The target was a YbaB/EbfC family nucleoid-associated protein from Phycisphaerales, or possibly one domain of it. The binding site was a largely helical surface bordered by loops and a strand, and the binder was a 124-residue nanobody, numbered sequentially rather than by an antibody scheme.

Target sequence: MLDSLKMAGTLAGLMKNKEGLKKAGERVKHRLSEIRVVGQAGAGAVRVTVDGKMHVHAVELMPALATHLTSDPAGRAMAESLIAEATNDAIGKAQVLAQKEIQKEAEALGLPAIPGLEGLLGS

Starting nanobody: QVQLQESGGGLVQAGGSLRLSCTVSGRTFPGYEDGWFRQAAGKGREFVAAMNSLLGLTYHTDSVKGRFTISKDSAKNTMYLQMNSLKPEDTAVYYCAHRELRPRSGGRPAPYNWGQGTQVTVSS

Computed backbone of the complex, before any changes:
């Protein structure tokens, strides 16, 4: 009888710890989805907004740049290059913030630092 | 193949002016960004000013706005940085820089081509 109560207590502890880790993961995912980061290129000619889960929410072009999209192949190529640059700038900034959020949650749980997690999120 | 040569650096007293020049040759694409970066001793290279070939826009970092002006003389293939109201914190090696603004394989931004750098020293 006493051994059964100890085993039930151990199993409840394991289930409680597993549930705590699941909830921590859900908190991190939610906070990452609420982050908004703006990347840019060409001194603001292109601005891209992403969240901490790398979802793109907006792409904004300066009107002067939009005029070049239709006028010549070099102008279009330039705009495409700036869009890629601004998007990668936004992603890089978001990766830094995402890593900070993940490390913050890991520290709150008493877990060690998770090296390489930024690379996983940025690949 | 793009070649950049800076000139015009030197020693100047605070409040003074200098004009840096950069001759750029070997451009192969009409969409580009030319500009100036600087590196103070013990610090990383930082953006100063740039101009866009197709948009006709110039832009400057906040700490030099109103004091520095980027311009060009297309006939001479020369870009200038007019530096007025110089301060001791403007002391740095100044680099001319060029990059093409077009898509690259794999989507990566074009790397800068750099000049050799020219020293600007502003004394109190």

All structures and binding effects described here were computed and would need to be confirmed by experiment.

In the starting model, nanobody F29 and P30 of CDR1 rested on target A74, while L54 and L55 of CDR2 covered a patch around target M78. CDR3 ran along the helix from target A77 to N88. Each candidate was made from, and compared with, the best design so far, termed the template.

The first candidate, L55I with R99T, was computed to be unfavorable. In the template, L55 lay against target A64, L65 and M78, and R99 in CDR3 formed a salt bridge with target E85. Threonine cannot supply that charge, and isoleucine branches closer to the backbone than leucine. Either could have mattered, but the candidate had no reliable pose to inspect.

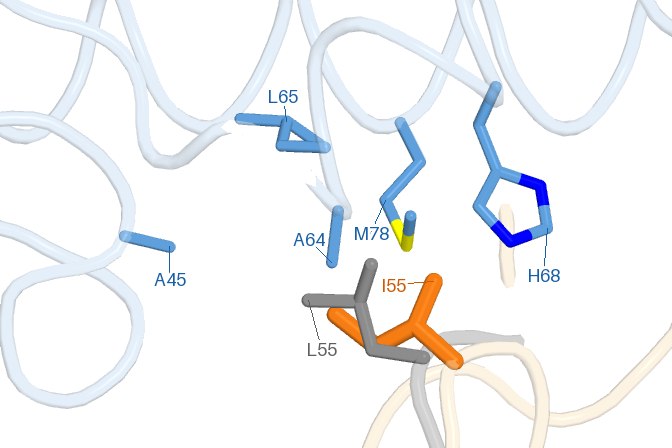
L55I, laid onto the template's pose near target A64, L65 and M78, with the old side chain in gray, the new in orange and target residues in blue. Dashes in these pictures mark polar contacts in a single prediction; only those that persist from model to model count as bonds in the text.

Combining D34I in CDR1 with A110P in CDR3 was computed to be unfavorable. Neither original residue had a persistent contact with the target, and the candidate could not be placed with confidence. Any effect may have come through the nanobody's own structure.

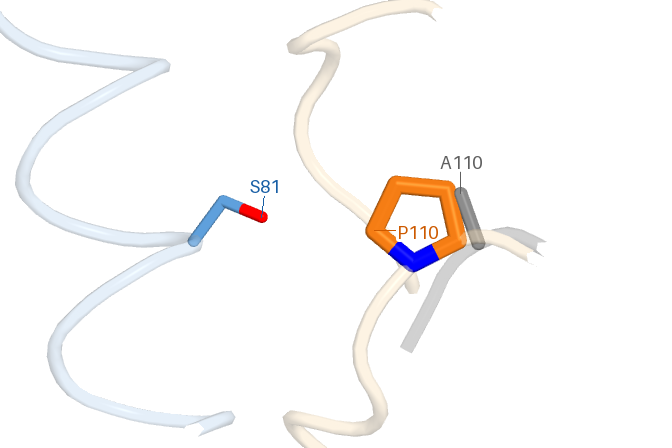
A110P, laid onto the template's pose near target S81.

The single substitution G107L in CDR3 was computed to be unfavorable. The backbone of G107 had been hydrogen-bonded to target N88, whereas the leucine variant gave no dependable binding geometry. The loop may have needed a backbone conformation more accessible to glycine.

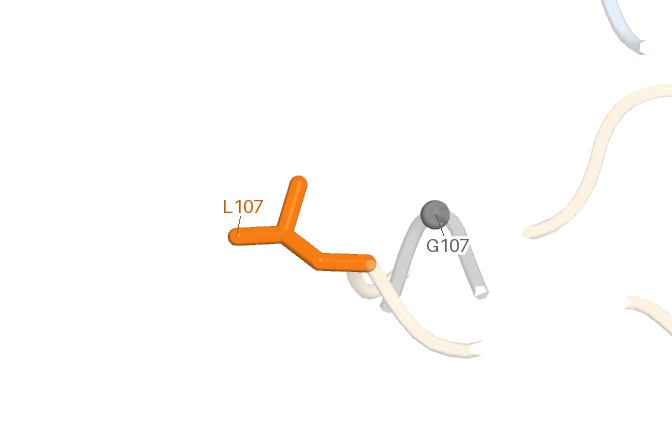
G107L, with no target residue near enough to be drawn.

R102L with G107P, both in CDR3, was computed to be unfavorable. The original residues had made backbone hydrogen bonds to target S81 and N88, respectively. Proline restricts the backbone and lacks an amide hydrogen, but the pose was uncertain and neither substitution could be singled out.

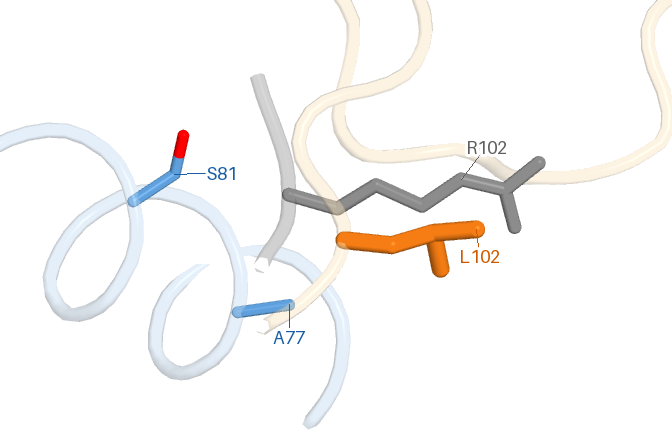
R102L beside target A77 and S81.

For Y59L in CDR2 with L101F in CDR3, the computed effect was unfavorable. Y59 had rested against target A43, and L101 against target M78 and L82. Both replacements were nonpolar but differently shaped, and no reliable pose showed how they fitted.

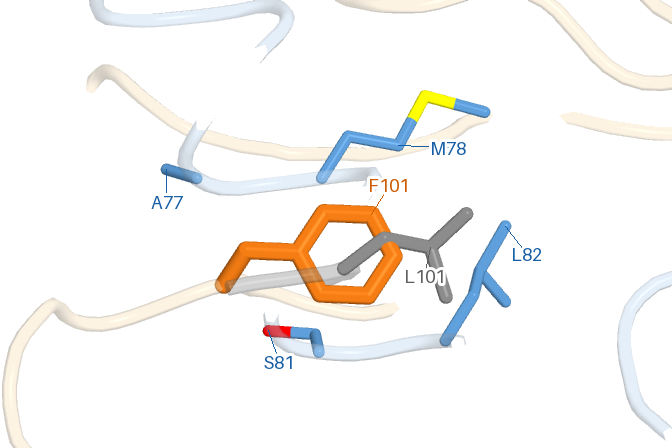
L101F among target A77, M78, S81 and L82.

N52L in CDR2 with R108N in CDR3 was computed to be favorable, and this candidate became the template. N52 had only grazed target M78, while L52 lightly touched target G42 and L82, nonpolar surroundings that plausibly suited leucine better. R108 had lacked a stable contact, whereas N108 just reached target N88. Contacts this light only partly explained the gain.

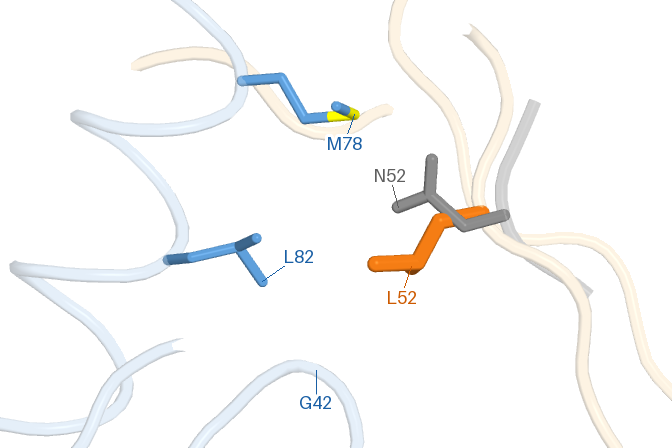
N52L near target G42, M78 and L82.

L101F paired with R102G was computed to be unfavorable. Phenylalanine lay against target A77, M78 and S81, giving up leucine's contact with L82. G102 only brushed target A77 and lacked the backbone hydrogen bond that R102 had made to S81, and nanobody P103 lost its hold on A77. A bulkier ring and a more flexible neighbor may together have displaced this part of CDR3.

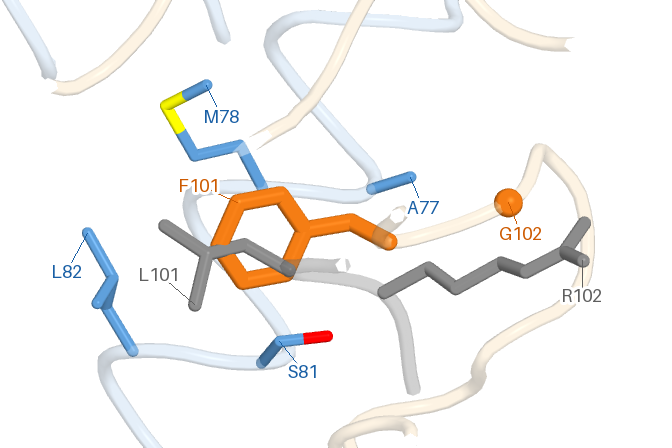
L101F and R102G beside target A77, M78, S81 and L82.

G31A in CDR1 together with Y59H was computed to be favorable, and both were carried forward. Where G31 had scarcely reached target M78, alanine sat against both A74 and M78, suggesting that its methyl group filled a small nonpolar gap. H59 kept tyrosine's contact with target A43, and nanobody N108 gained one with target A84.

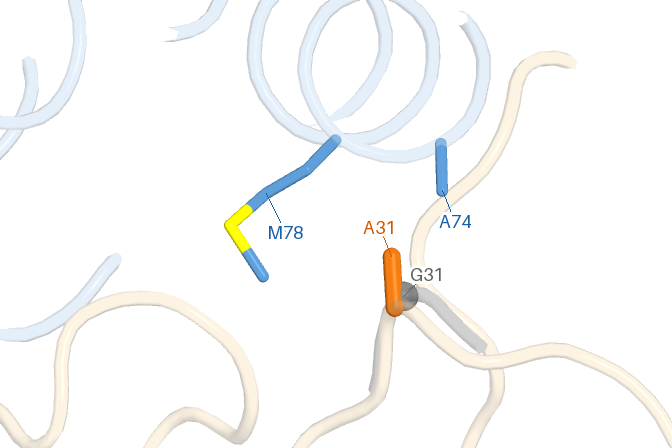
G31A next to target A74 and M78.

The CDR2 substitutions L57H and H59G were computed to be favorable and gave the next template. L57 had lain against target A43 and M62. Histidine retained these contacts, reached A45 and hydrogen-bonded to the backbone of target G42 and A43. Because these target residues have no polar side chains, their backbone was the available partner for a polar ring. The new bonds may have outweighed a fainter contact between G59 and target A43 and the loss of the contact between N108 and target A84.

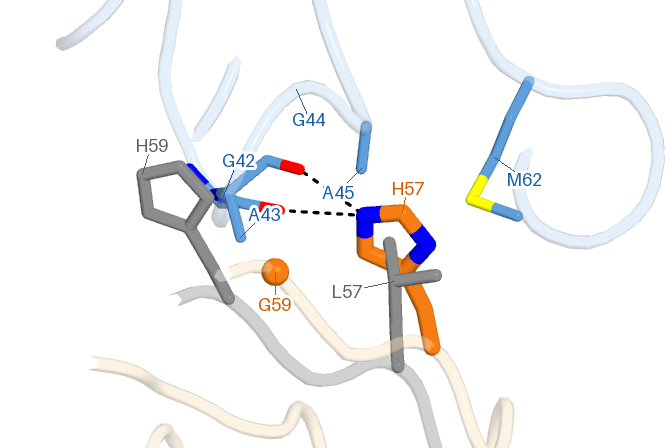
L57H and H59G beside target G42, A43, G44, A45 and M62.

H57L with L101G was computed to be strongly unfavorable, and no trustworthy pose emerged. Leucine at position 57 could not reproduce histidine's hydrogen bonds to the target loop. Glycine removed the L101 side chain, which had nestled against target M78 and L82 while its backbone bonded to that of M78. The large drop was consistent with weakening two anchors at once.

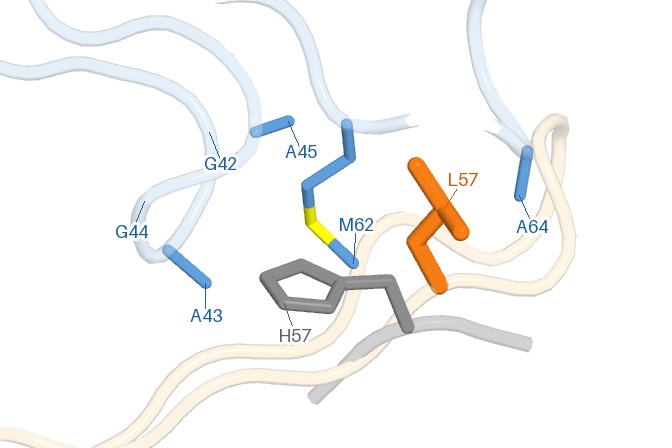
H57L near target G42, A43, A45 and M62.

On its own, A110G was computed to be favorable and was retained. Neither alanine nor glycine held a steady contact with the target, but other CDR3 residues gained some. P103 settled against target S81, and N108 lay against target E85 and hydrogen-bonded to N88. Added backbone freedom probably let the loop sit better on the helix, which would also fit the earlier result for the pair containing A110P.

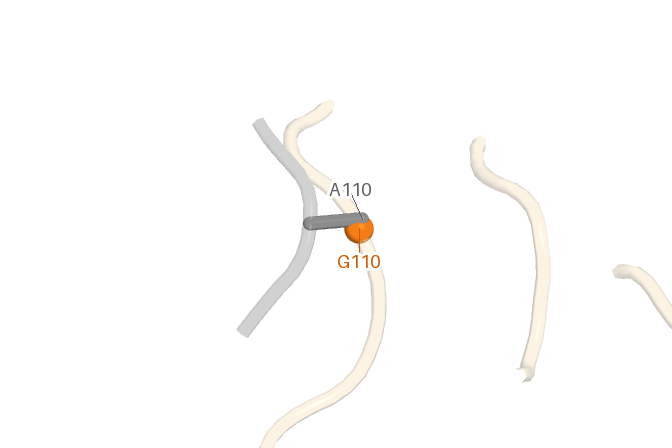
A110G, with no target residue within drawing range.

The computed effect of Y32L in CDR1 with N108L was strongly unfavorable. L32 pressed against target M78, which Y32 had only skimmed, and nanobody L101 gained contacts with target A74 and A77. However, L108 lay against target A84 in place of asparagine's contact with E85 and hydrogen bond to N88. Nanobody F29 and P30 also lost their contacts around target A74, and nanobody E33 came close to the like-charged target E85. The new nonpolar contacts apparently did not compensate.

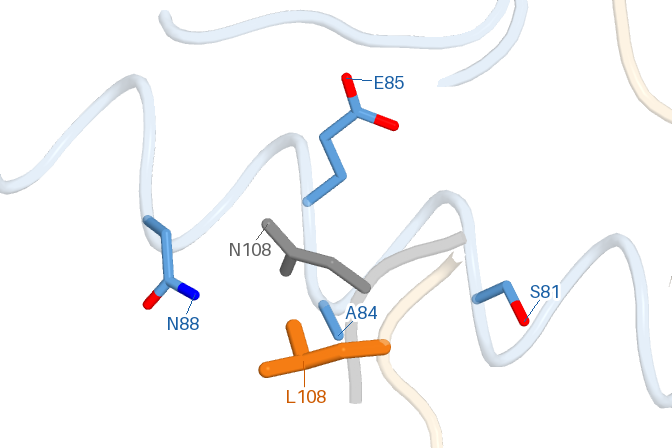
N108L beside target S81, A84, E85 and N88.

Y32F with L55A was computed to be strongly unfavorable and left the pose undetermined. Y32 had made only marginal contact with target M78, whereas L55 had spanned target A64, L65, H68 and M78. Alanine is too short to cover that patch, making it the likelier cause, although the loss of the tyrosine hydroxyl was not tested separately.

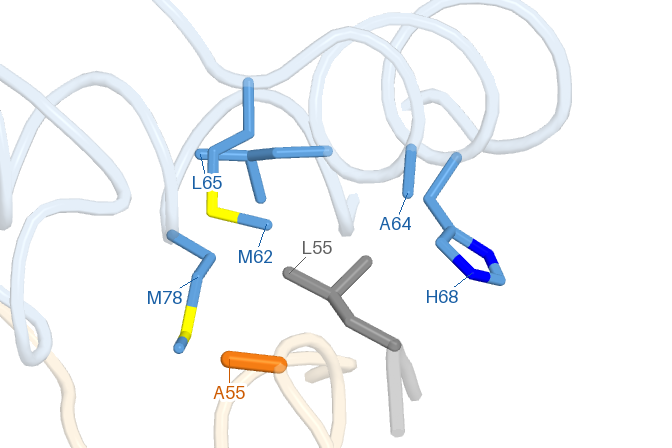
L55A facing target M62, A64, L65, H68 and M78.

G107P alone was computed to be unfavorable. Glycine had lightly touched target E80, S81 and A84, while proline made no lasting contact. Nanobody N108 moved against target A84 and bonded to N88 through its backbone instead of its side chain. P103 and P109 both lost contact with target S81, and nanobody E33 approached target E85. As with G107L, the result suggested that the loop depended on glycine's conformational range.

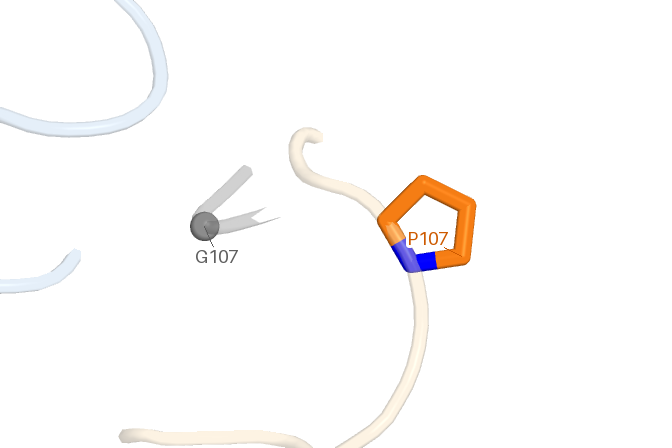
G107P, with the template laid onto the candidate's pose and no target residue close enough to draw.

S53T in CDR2 with L101H was computed to be strongly unfavorable. Threonine, like serine, merely grazed target M78. H101 kept the contacts with target M78 and L82 and added a hydrogen bond to S81, but lacked leucine's backbone bond to M78. Nanobody F29, P30 and P103 lost contacts with target A77, A74 and S81, respectively. A polar ring may have fitted this nonpolar spot poorly, though a contribution from S53T could not be excluded.

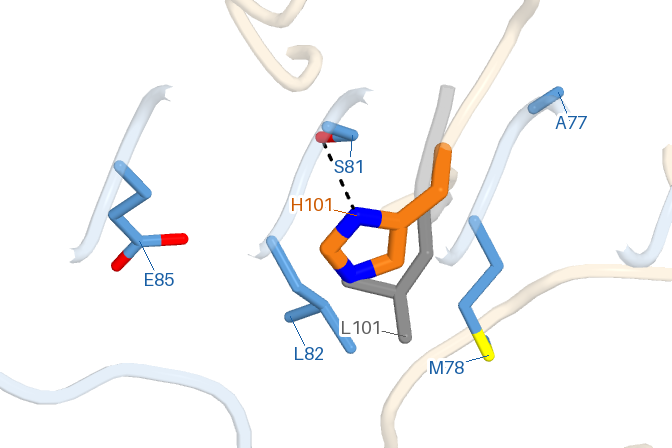
L101H among target A77, M78, S81, L82 and E85.

L52N with L101V was computed to be strongly unfavorable. L52 had sat against target G42 and M78, whereas asparagine hardly reached M78. Valine still contacted target M78 and L82, but without the backbone hydrogen bond. CDR2 also loosened: L54 left target A74, L55 left H68, and H57 lost its bond to the A43 backbone. Both leucines may have helped seat the surrounding loops.

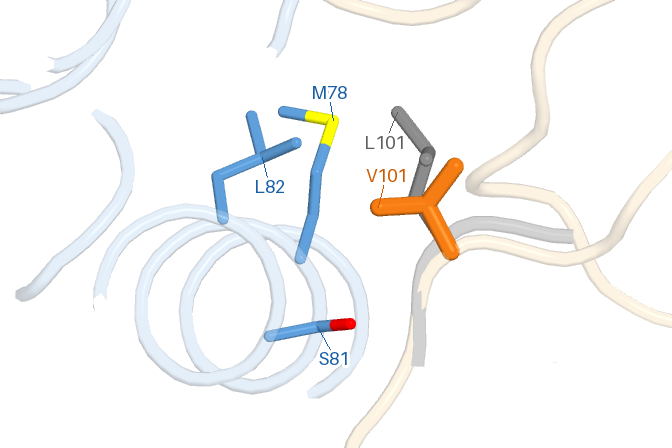
L101V beside target M78, S81 and L82.

The best design was therefore the template established by A110G, carrying G31A, N52L, L57H, Y59G, R108N and A110G. It was computed to be far more favorable than the starting nanobody, with moderate confidence in its predicted interface.

Final nanobody: QVQLQESGGGLVQAGGSLRLSCTVSGRTFPAYEDGWFRQAAGKGREFVAAMLSLLGHTGHTDSVKGRFTISKDSAKNTMYLQMNSLKPEDTAVYYCAHRELRPRSGGNPGPYNWGQGTQVTVSS

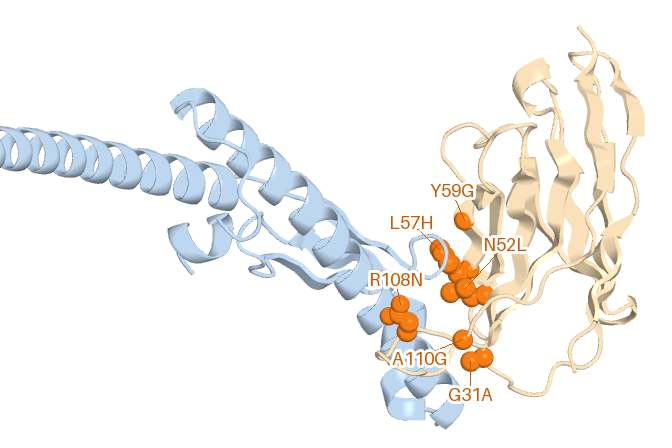
The final complex, with the target in pale blue, the nanobody in pale orange and side chains differing from the start as orange spheres.

Overall, the predictions favored nonpolar coverage of target M78 and its neighbors, supplied by nanobody leucines 52, 54, 55 and 101, with F29, P30 and a small A31 over target A74. At the edges they favored specific polar partners: H57 for the backbone of target G42 and A43, positively charged R99 for E85, and N108 for N88. Glycines at 107 and 110 appeared to let CDR3 follow the helix, with P103 and P109 against target S81. The predictions argued against replacing G107 with leucine or proline. They also disfavored every candidate that reshaped L55 or L101, removed the charge at 99, or exchanged H57 or N108 for leucine, although each of those substitutions was tested only alongside another.